# Design review: a minibinder for the Pseudomonas molybdopterin synthase sulfur carrier subunit

This site on the sulfur carrier subunit of Pseudomonas molybdopterin synthase poses a mixed chemical problem. A binder must cover exposed aromatic and aliphatic side chains, accommodate the charged and polar groups around them, and meet a glycine-rich C-terminal tail that offers mostly backbone.

Target sequence: MILINYFASYRDRLNLGGEKIPLTNDLTSIEDVRQMLMARGEEWREVLGAGNLMCALNQELCQPSAAIEDFDEIAFFPPVTGG

Starting minibinder, 65 residues: SNDEIEFNILEKVIEQVKEEAKSKGAPEEIISALEELLDLAGEKNPDLLQIIWDILESIKKLINQ

The predicted pose of the binder on its target:
């Protein structure tokens, strides 16, 4: 299970503060998770599709290329300058 | 709580912006404002969460002028 948090304006734009997803074999990085979420629809692509979005893994700032493991906690939030 | 997690991450973002400001030679007033914002985030008052994000964005715009 992976816990995902949506902070700052992402929380309001998605009308969702967080969720849990199963960890599957095709999810090996935060980027994989981001792409899966973006596949849900246009609003998800608009929010999470910004190339400069910020993320954290277990409360440490990181790049979307960071590897994930079961029970990890991911956060997505907009760049400070709005994008 | 989710608020506490968000504040912890927000503190790290403020620290990152402070280091960016120093590297760009920002005025000491900007550095002091970021330090005060960091102290405010550390109080973990949920009513201030979005306000702190908004102030940080404004300061970031000043750094980038």
């Amino acid at each position: 299970m992976i816990l995902i948090n949506y902070f700052a304006s992402y929380r309001d734009r998605l009308n969702l503060g967080g969720e849990k997803i199963p960890l599957t074999n095709d999810l090996t990085s935060i980027e994989d998770v981001r792409q899966m979420l973006m596949a849900r629809g246009e609003e998800w692509r608009e929010v999470l599709g910004a190339g400069n979005l910020m993320c954290a893994l277990n409360q440490e700032l990181c790049q979307p290329s960071a590897a994930i493991e079961d029970f990890d906690e991911i956060a997505f939030f907009p760049p400070v300058t709005g994008g | 709580s989710n608020d506490e997690i968000e504040f912890n991450i927000l503190e790290k973002v403020i620290e990152q912006v402070k280091e960016e400001a120093k590297s760009k030679g920002a005025p000491e007033e900007i550095i002091s404002a970021l330090e005060e914002l960091l102290d405010l985030a550390g109080e973990k008052n949920p009513d201030l969460l979005q306000i702190i994000w908004d102030i940080l964005e404004s300061i970031k715009k000043l750094i980038n002028q």

Every verdict on binding here comes from scoring a predicted structure, so neither structures nor outcomes are measured.

At the start, the binder's first helix lays Ile5, Ile9 and Val13 across a patch that includes target Phe7, Leu61 and Phe77, while binder Glu6, Asn8 and Lys12 make polar contacts. On the third helix, Trp53 rests against target Ala8 and Phe77, and binder Leu56 and Lys60 meet the tail. Each step alters the working design, the best one so far. All replacements are in the binder, and target residues are marked as such.

## 1. Leu56 to Gln

Leu56 lies against target Val80. With glutamine here, the design is a much poorer predicted binder. No reliable pose emerges, so the new contacts are unknown, but a polar amide is probably a poor partner for valine's hydrocarbon side chain.

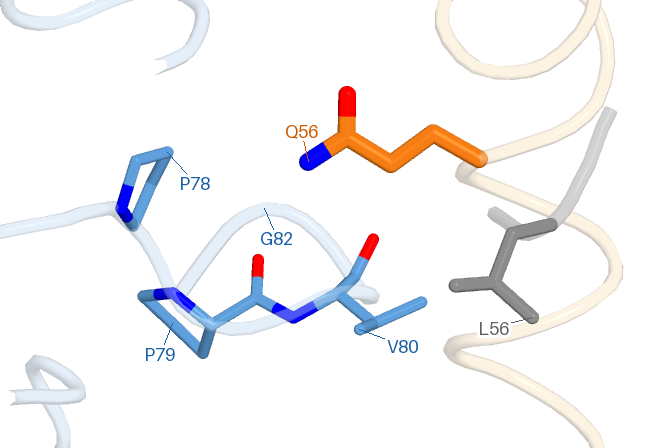
Leu56 to Gln overlaid on the earlier pose, with the old side chain gray, the new one orange, and target Pro78, Pro79, Val80 and Gly82 blue. Throughout, dashed lines are the polar contacts of just the one model drawn; only those that persist from model to model count as bonds in the text.

## 2. Leu49 to Ile and Glu57 to Ser

On the third helix, Leu49 grazes target Arg11, and Glu57 only brushes the tail. Predicted binding is essentially unchanged, and the working design stays. Ile49 finds no lasting contact, while Ser57 hydrogen-bonds to the backbone of target Thr81. Both old contacts are marginal, so there may be little to lose.

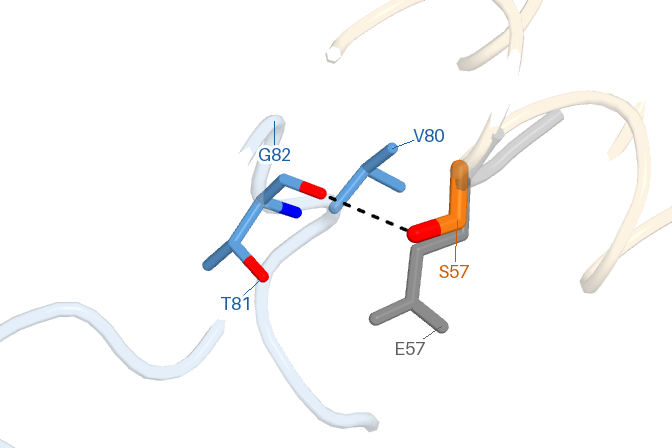
Glu57 to Ser beside target Val80, Thr81 and Gly82.

## 3. Lys61 to Ala

Lys61, late in the third helix, has no consistent contact with the target. The alanine variant scores far above the working design and takes its place. Ala61 sits against target Gly82, and binder Glu57 gains a hydrogen bond to that glycine's backbone. Removing a long, charged side chain probably lets the tail settle against the helix.

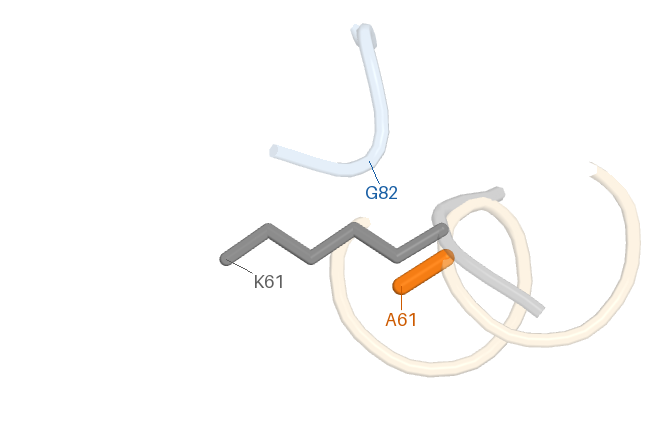
Lys61 to Ala beside target Gly82.

## 4. Glu6 to Leu and Asn8 to Tyr

Glu6 touches target Phe7, hydrogen-bonds to the backbone of target Ala8 and forms a salt bridge with target Arg11. Binder Asn8 hydrogen-bonds to target Gln59. Replacing both greatly reduces predicted binding, and the binder cannot be placed with confidence. Leucine cannot supply glutamate's polar interactions, a plausible cause, though the bulky tyrosine may also contribute.

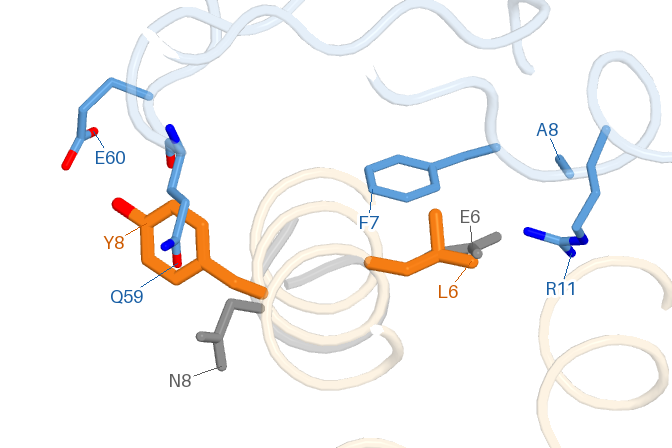
Glu6 to Leu and Asn8 to Tyr overlaid on the earlier pose, near target Phe7, Ala8, Arg11 and Gln59.

## 5. Ile9 to Val and Lys12 to Arg

Ile9 nestles among target Phe7, Ala56, Gln59 and Phe77. Binder Lys12 pairs with target Glu60, hydrogen-bonds to the backbone of target Gln59 and leans on target Leu61. The variant scores below the working design.

Val9 keeps the same neighbors, while Arg12 retains the salt bridge but loses the backbone bond. Binder Ile5 also leaves target Phe7, and binder Glu57 loses part of its hold on the tail. Either looser filling by valine or arginine's different geometry could be responsible.

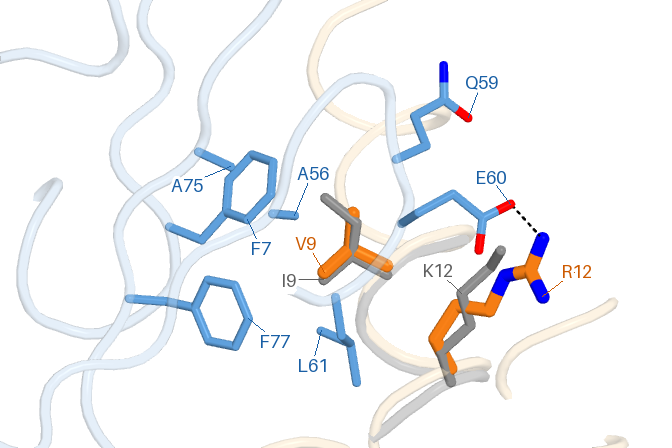
Ile9 to Val and Lys12 to Arg among target Phe7, Gln59, Glu60, Leu61 and Phe77.

## 6. Glu6 to Tyr and Glu57 to Trp

Glu6 engages target Phe7, Ala8 and Arg11. Binder Glu57 now rests on target Val80 and hydrogen-bonds to the backbone of target Thr81 and Gly82. The doubly aromatic variant is a far poorer predicted binder, with no dependable pose. Lost polar bonds and added bulk are both likely costs, but the two positions cannot be judged separately.

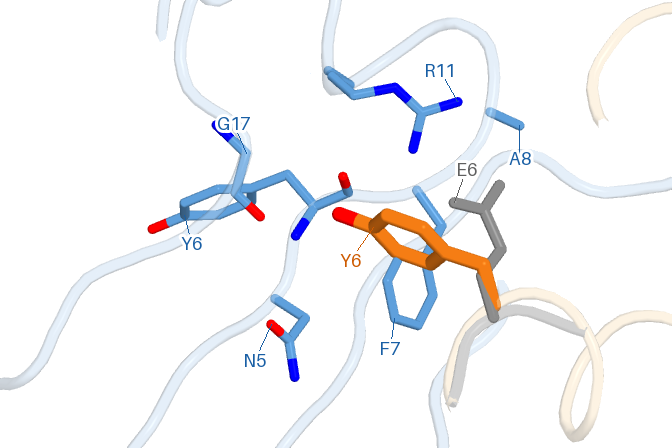
Glu6 to Tyr overlaid on the earlier pose, near target Phe7, Ala8 and Arg11.

## 7. Leu56 to Phe and Glu57 to Thr

Both original residues touch target Val80, and Glu57 also bonds to the tail's backbone. Predicted binding is sharply reduced. Phe56 still reaches the valine, but Thr57 makes no stable contact. Binder Ala61 and Asn64 lose their tail contacts, and binder Lys12 comes off target Leu61. The larger ring, the shorter branched threonine, or both may unseat the tail.

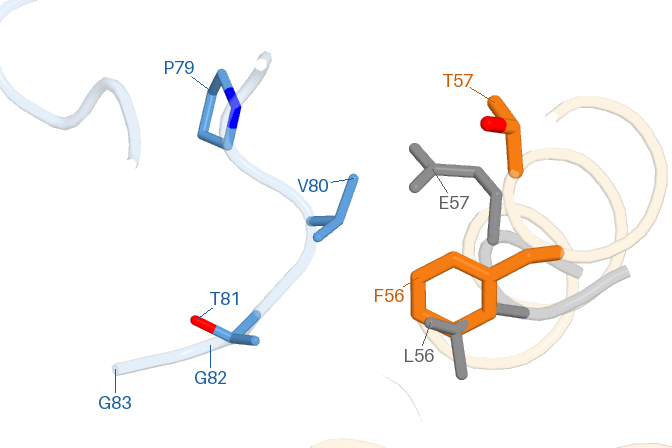
Leu56 to Phe and Glu57 to Thr along target Pro79 through Gly83.

## 8. Lys12 to His and Lys60 to His

Lys12 contacts target Gln59, Glu60 and Leu61, while binder Lys60 lies along target Val80, Thr81 and Gly82. This pair scores far below the working design.

His12 keeps only its contact with target Leu61. Binder His60 makes new hydrogen bonds to the tail's backbone, and other contacts appear, but binder Asn8 loses its bond to target Gln59, and binder Glu57 and Ala61 lose their hold on target Gly82. Histidine is shorter than lysine and mostly neutral, so the missing salt bridge is one plausible cause.

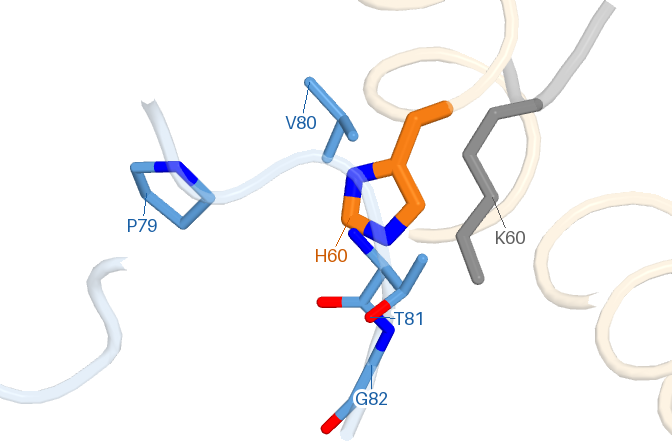
Lys60 to His beside target Val80, Thr81 and Gly82.

## 9. Glu6 to Ala and Leu49 to Phe

Glu6 forms a salt bridge with target Arg11, which binder Leu49 scarcely reaches. The result is a much poorer predicted binder. Ala6 still touches target Phe7 but has neither the salt bridge nor the bond to target Ala8. Binder Phe49 now rests on that alanine, while binder Glu57 and Asn64 lose bonds to the tail. Every variant lacking Glu6 has fared badly, which suggests that its carboxylate matters, although each carries a second replacement.

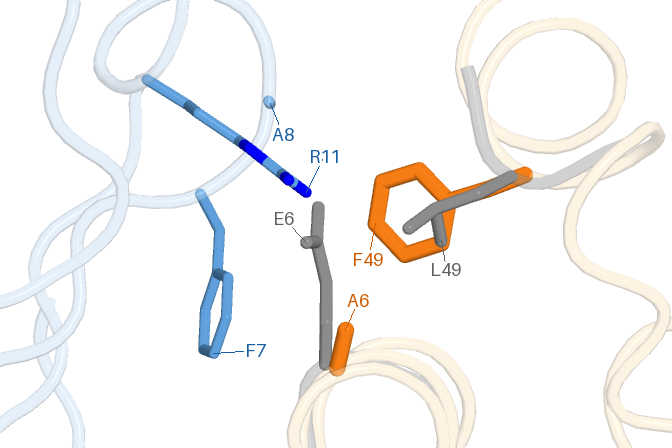
Glu6 to Ala and Leu49 to Phe near target Phe7, Ala8 and Arg11.

## 10. Asn2 to Leu and Lys12 to Arg

Asn2, at the start of the first helix, skims target Asn5 and Phe7. Binder Lys12 holds the target loop from Gln59 to Leu61. Together the replacements strongly reduce predicted binding. Leu2 remains peripheral, and Arg12 reproduces lysine's contacts. At target Val80, binder Lys60 gains a backbone bond and binder Glu57 loses its packing. These small shifts do not explain so large a drop.

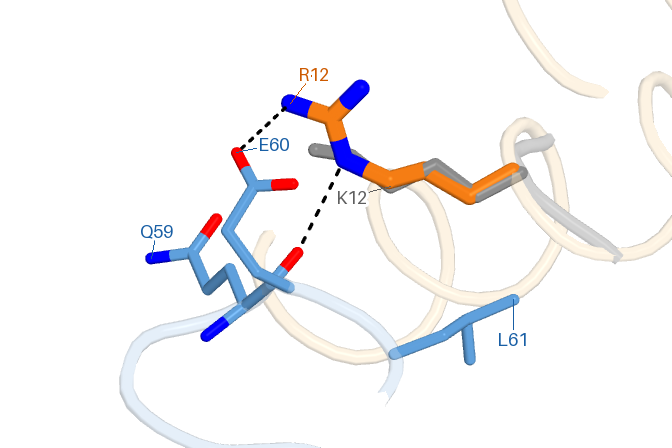
Lys12 to Arg beside target Gln59, Glu60 and Leu61.

## 11. Glu57 to Asn

Glu57 combines packing against target Val80 with backbone bonds to target Thr81 and Gly82. The asparagine variant scores below the working design. It preserves the hydrogen bonds but loses the valine contact, suggesting that glutamate's length or charge is useful. Serine's tolerance in step 2 may reflect a design, still carrying Lys61, in which position 57 hardly engages the tail.

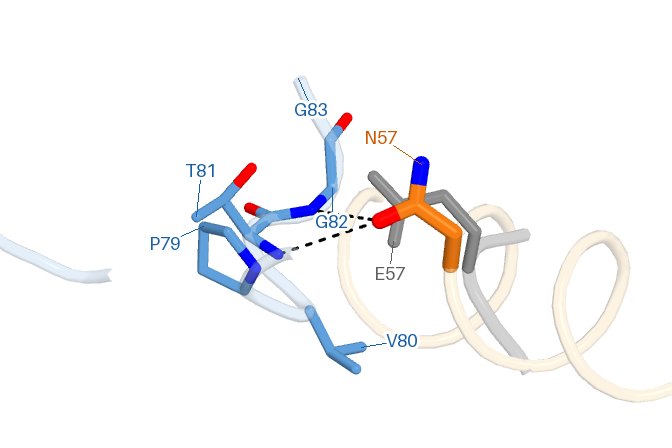
Glu57 to Asn near target Val80, Thr81 and Gly82.

## 12. Asn2 to Arg and Ile5 to Ala

Asn2 has only glancing contact with target Asn5 and Phe7, whereas binder Ile5 lies against target Phe7 and Gln59. Predicted binding is improved, and both replacements join Ala61 in the working design.

Arg2 lies against target Asn5 and Gly17, hydrogen-bonding to the former and to the backbone of the latter. Binder Ala5 keeps only the contact with target Gln59. Arginine's reach plausibly extends the interface, and alanine may give it room, but neither is tested alone.

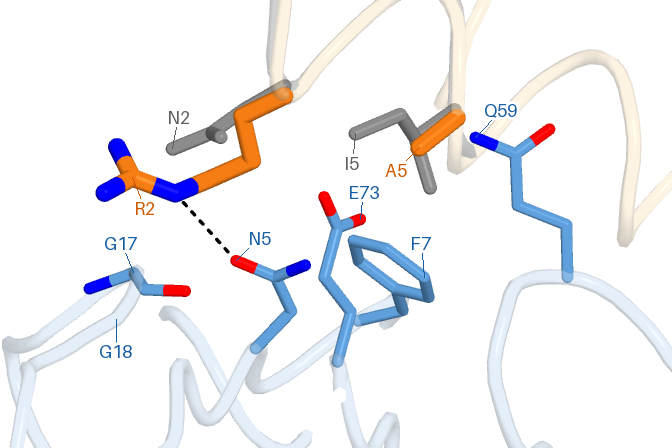
Asn2 to Arg and Ile5 to Ala among target Asn5, Phe7, Gly17 and Gln59.

## 13. Asn64 to Asp

Asn64, near the binder's C-terminus, hydrogen-bonds to the backbone of target Thr81. Aspartate makes the design a poorer predicted binder. Asp64 hardly reaches the threonine, although binder Glu57 gains a backbone bond to target Gly83. Unlike an amide, a carboxylate cannot donate a hydrogen bond, which may account for the loss.

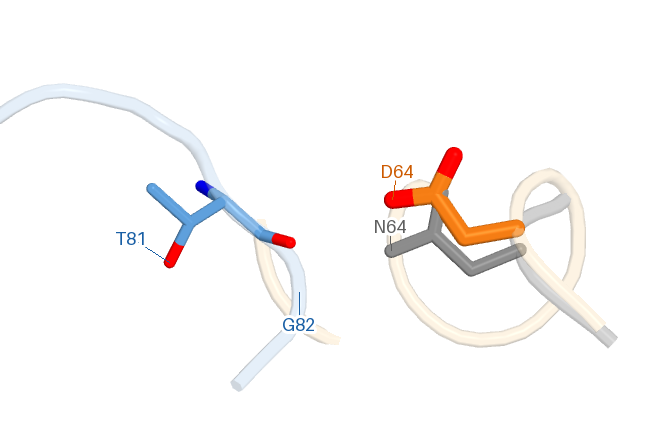
Asn64 to Asp beside target Thr81 and Gly82.

## 14. Lys12 to Arg

Lys12, the partner of target Gln59, Glu60 and Leu61, is now replaced on its own. Predicted binding is reduced. Arg12 makes the same kinds of contact with the same residues, so the contacts offer no explanation. Positive charge alone appears insufficient here, and arginine may have contributed to the losses in steps 5 and 10.

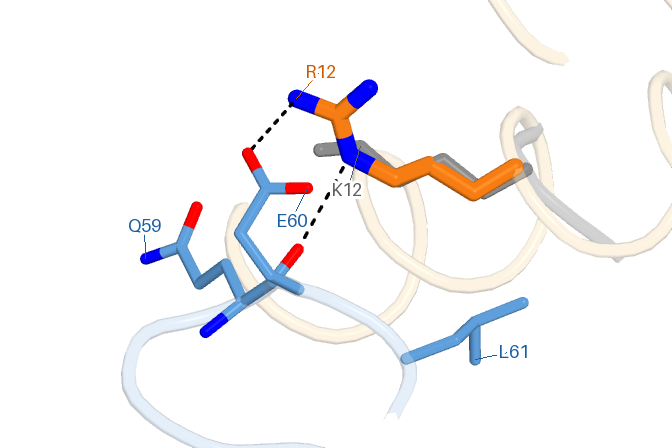
Lys12 to Arg facing target Gln59, Glu60 and Leu61.

## 15. Glu57 to Asn

In the working design with Arg2 and Ala5, Glu57 touches target Val80 and bonds to the backbone of target Gly82. Asparagine again scores below glutamate. Asn57 bonds to the backbone of target Thr81 and Gly82 and rests against the glycine, but leaves the valine. As in step 11, backbone bonds seem unable to compensate for the lost packing or charge.

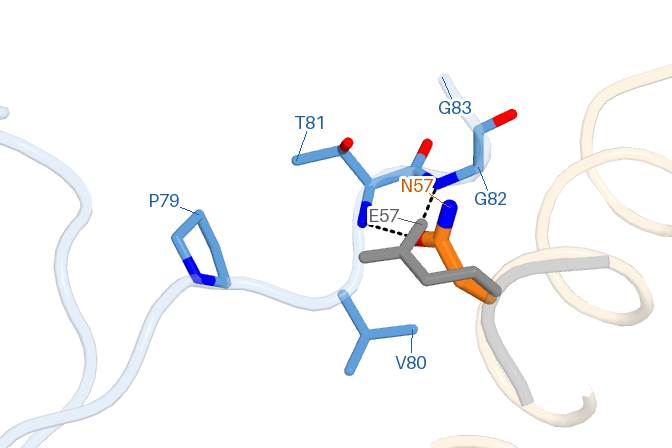
Glu57 to Asn along target Pro79 through Gly83.

## 16. Lys60 to Arg

Lys60 runs alongside target Val80, Thr81 and Gly82. With arginine, predicted binding is greatly reduced. Arg60 keeps those neighbors and adds a bond to the valine's backbone, but binder Glu57 and Ala61 lose their tail contacts. The broad guanidinium group may displace the tail. Similar losses at target Gly82 accompany histidine in step 8, consistent with a preference for slender lysine.

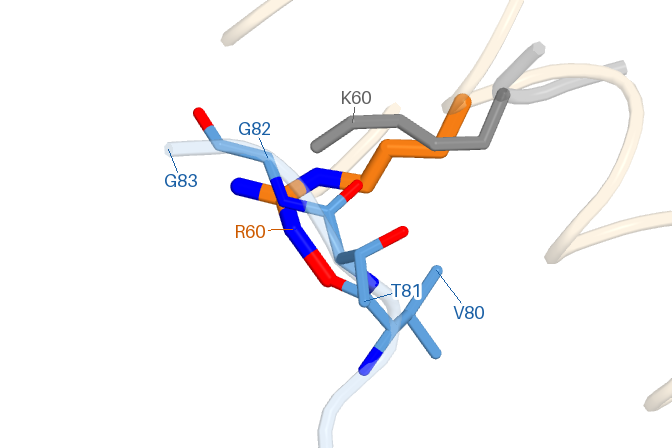
Lys60 to Arg beside target Val80 through Gly83.

## 17. Ile9 to Gln and Gln50 to Met

Ile9 fills the space among target Phe7, Ala56, Gln59 and Phe77. On the third helix, Gln50 hydrogen-bonds to target Arg11. The variant scores far below the working design.

Gln9 retains only the aromatic neighbors, and Met50 trades the hydrogen bond for contact with target Ala8. Binder Asp3 picks up a salt bridge to target Arg11, but binder Ala5, Lys12 and Glu57 all lose packing. An amide in the hydrophobic center is a likely cost, though methionine's share is unknown.

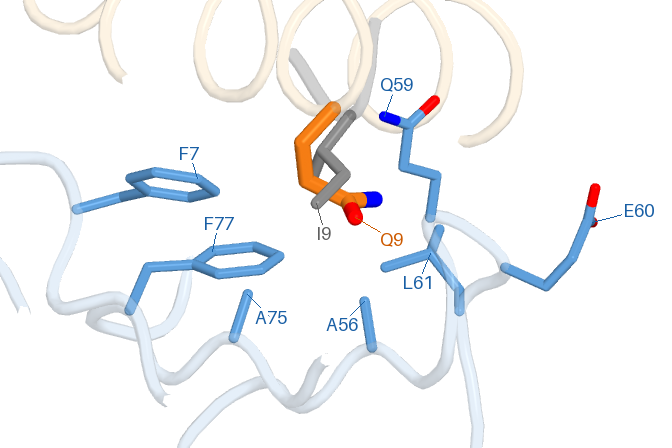
Ile9 to Gln among target Phe7, Ala56, Gln59 and Phe77.

## 18. Gln50 to Asp

Gln50 offers target Arg11 a neutral hydrogen-bond partner. With aspartate, predicted binding is about the same, and glutamine stays. Asp50 forms a salt bridge with the arginine but also sits near target Asp12, so attraction and repulsion may cancel.

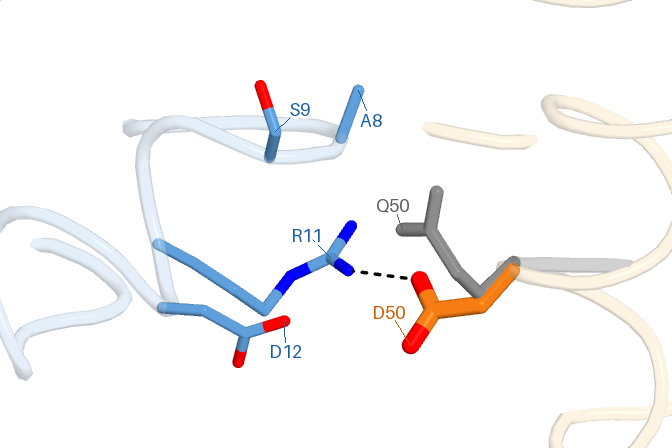
Gln50 to Asp near target Ala8, Ser9, Arg11 and Asp12.

## The resulting design

The best design is the one from step 12, carrying Asn2 to Arg, Ile5 to Ala and Lys61 to Ala. It is a far better predicted binder than the start, and its interface is modelled with confidence.

Final sequence: SRDEAEFNILEKVIEQVKEEAKSKGAPEEIISALEELLDLAGEKNPDLLQIIWDILESIKALINQ

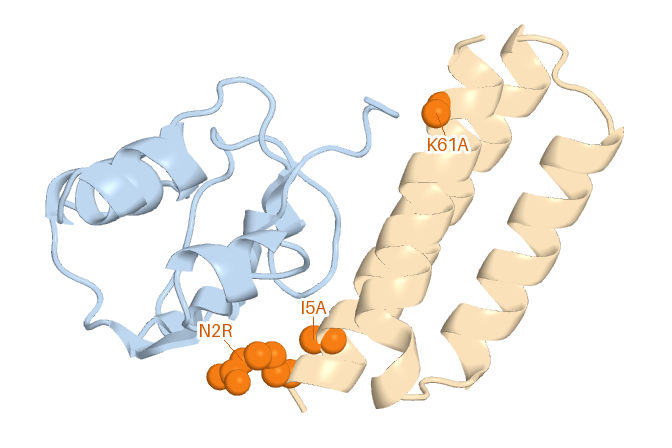
The whole final complex, with the target pale blue, the binder pale orange and the side chains that differ from the start as orange spheres.

## What this target wants from a binder

The predictions favor a hydrophobic center, with binder Ile9, Val13 and Trp53 covering the patch around target Phe77, and binder Leu56 against target Val80. The case against a polar side chain is direct at position 56 and comes from a paired replacement at position 9. Val13 and Trp53 are supported by their contacts alone.

Around that center, the predictions favor specific polar partners: Glu6 for target Arg11 and the backbone of target Ala8, and Lys12, in preference to arginine, for target Glu60. Binder Arg2 with Ala5 extends the interface to target Asn5 and Gly17. Position 50 accepts glutamine or aspartate, with no evident reward for a salt bridge placed beside a like charge.

Along the target's tail, the favored binder residues are a small Ala61, a long Glu57, a slender Lys60 and the amide of Asn64. The predictions argue against lysine at 61, asparagine at 57, arginine at 60 and aspartate at 64. These positions appear to work together, so an added hydrogen bond should be weighed against the contacts that its neighbors lose.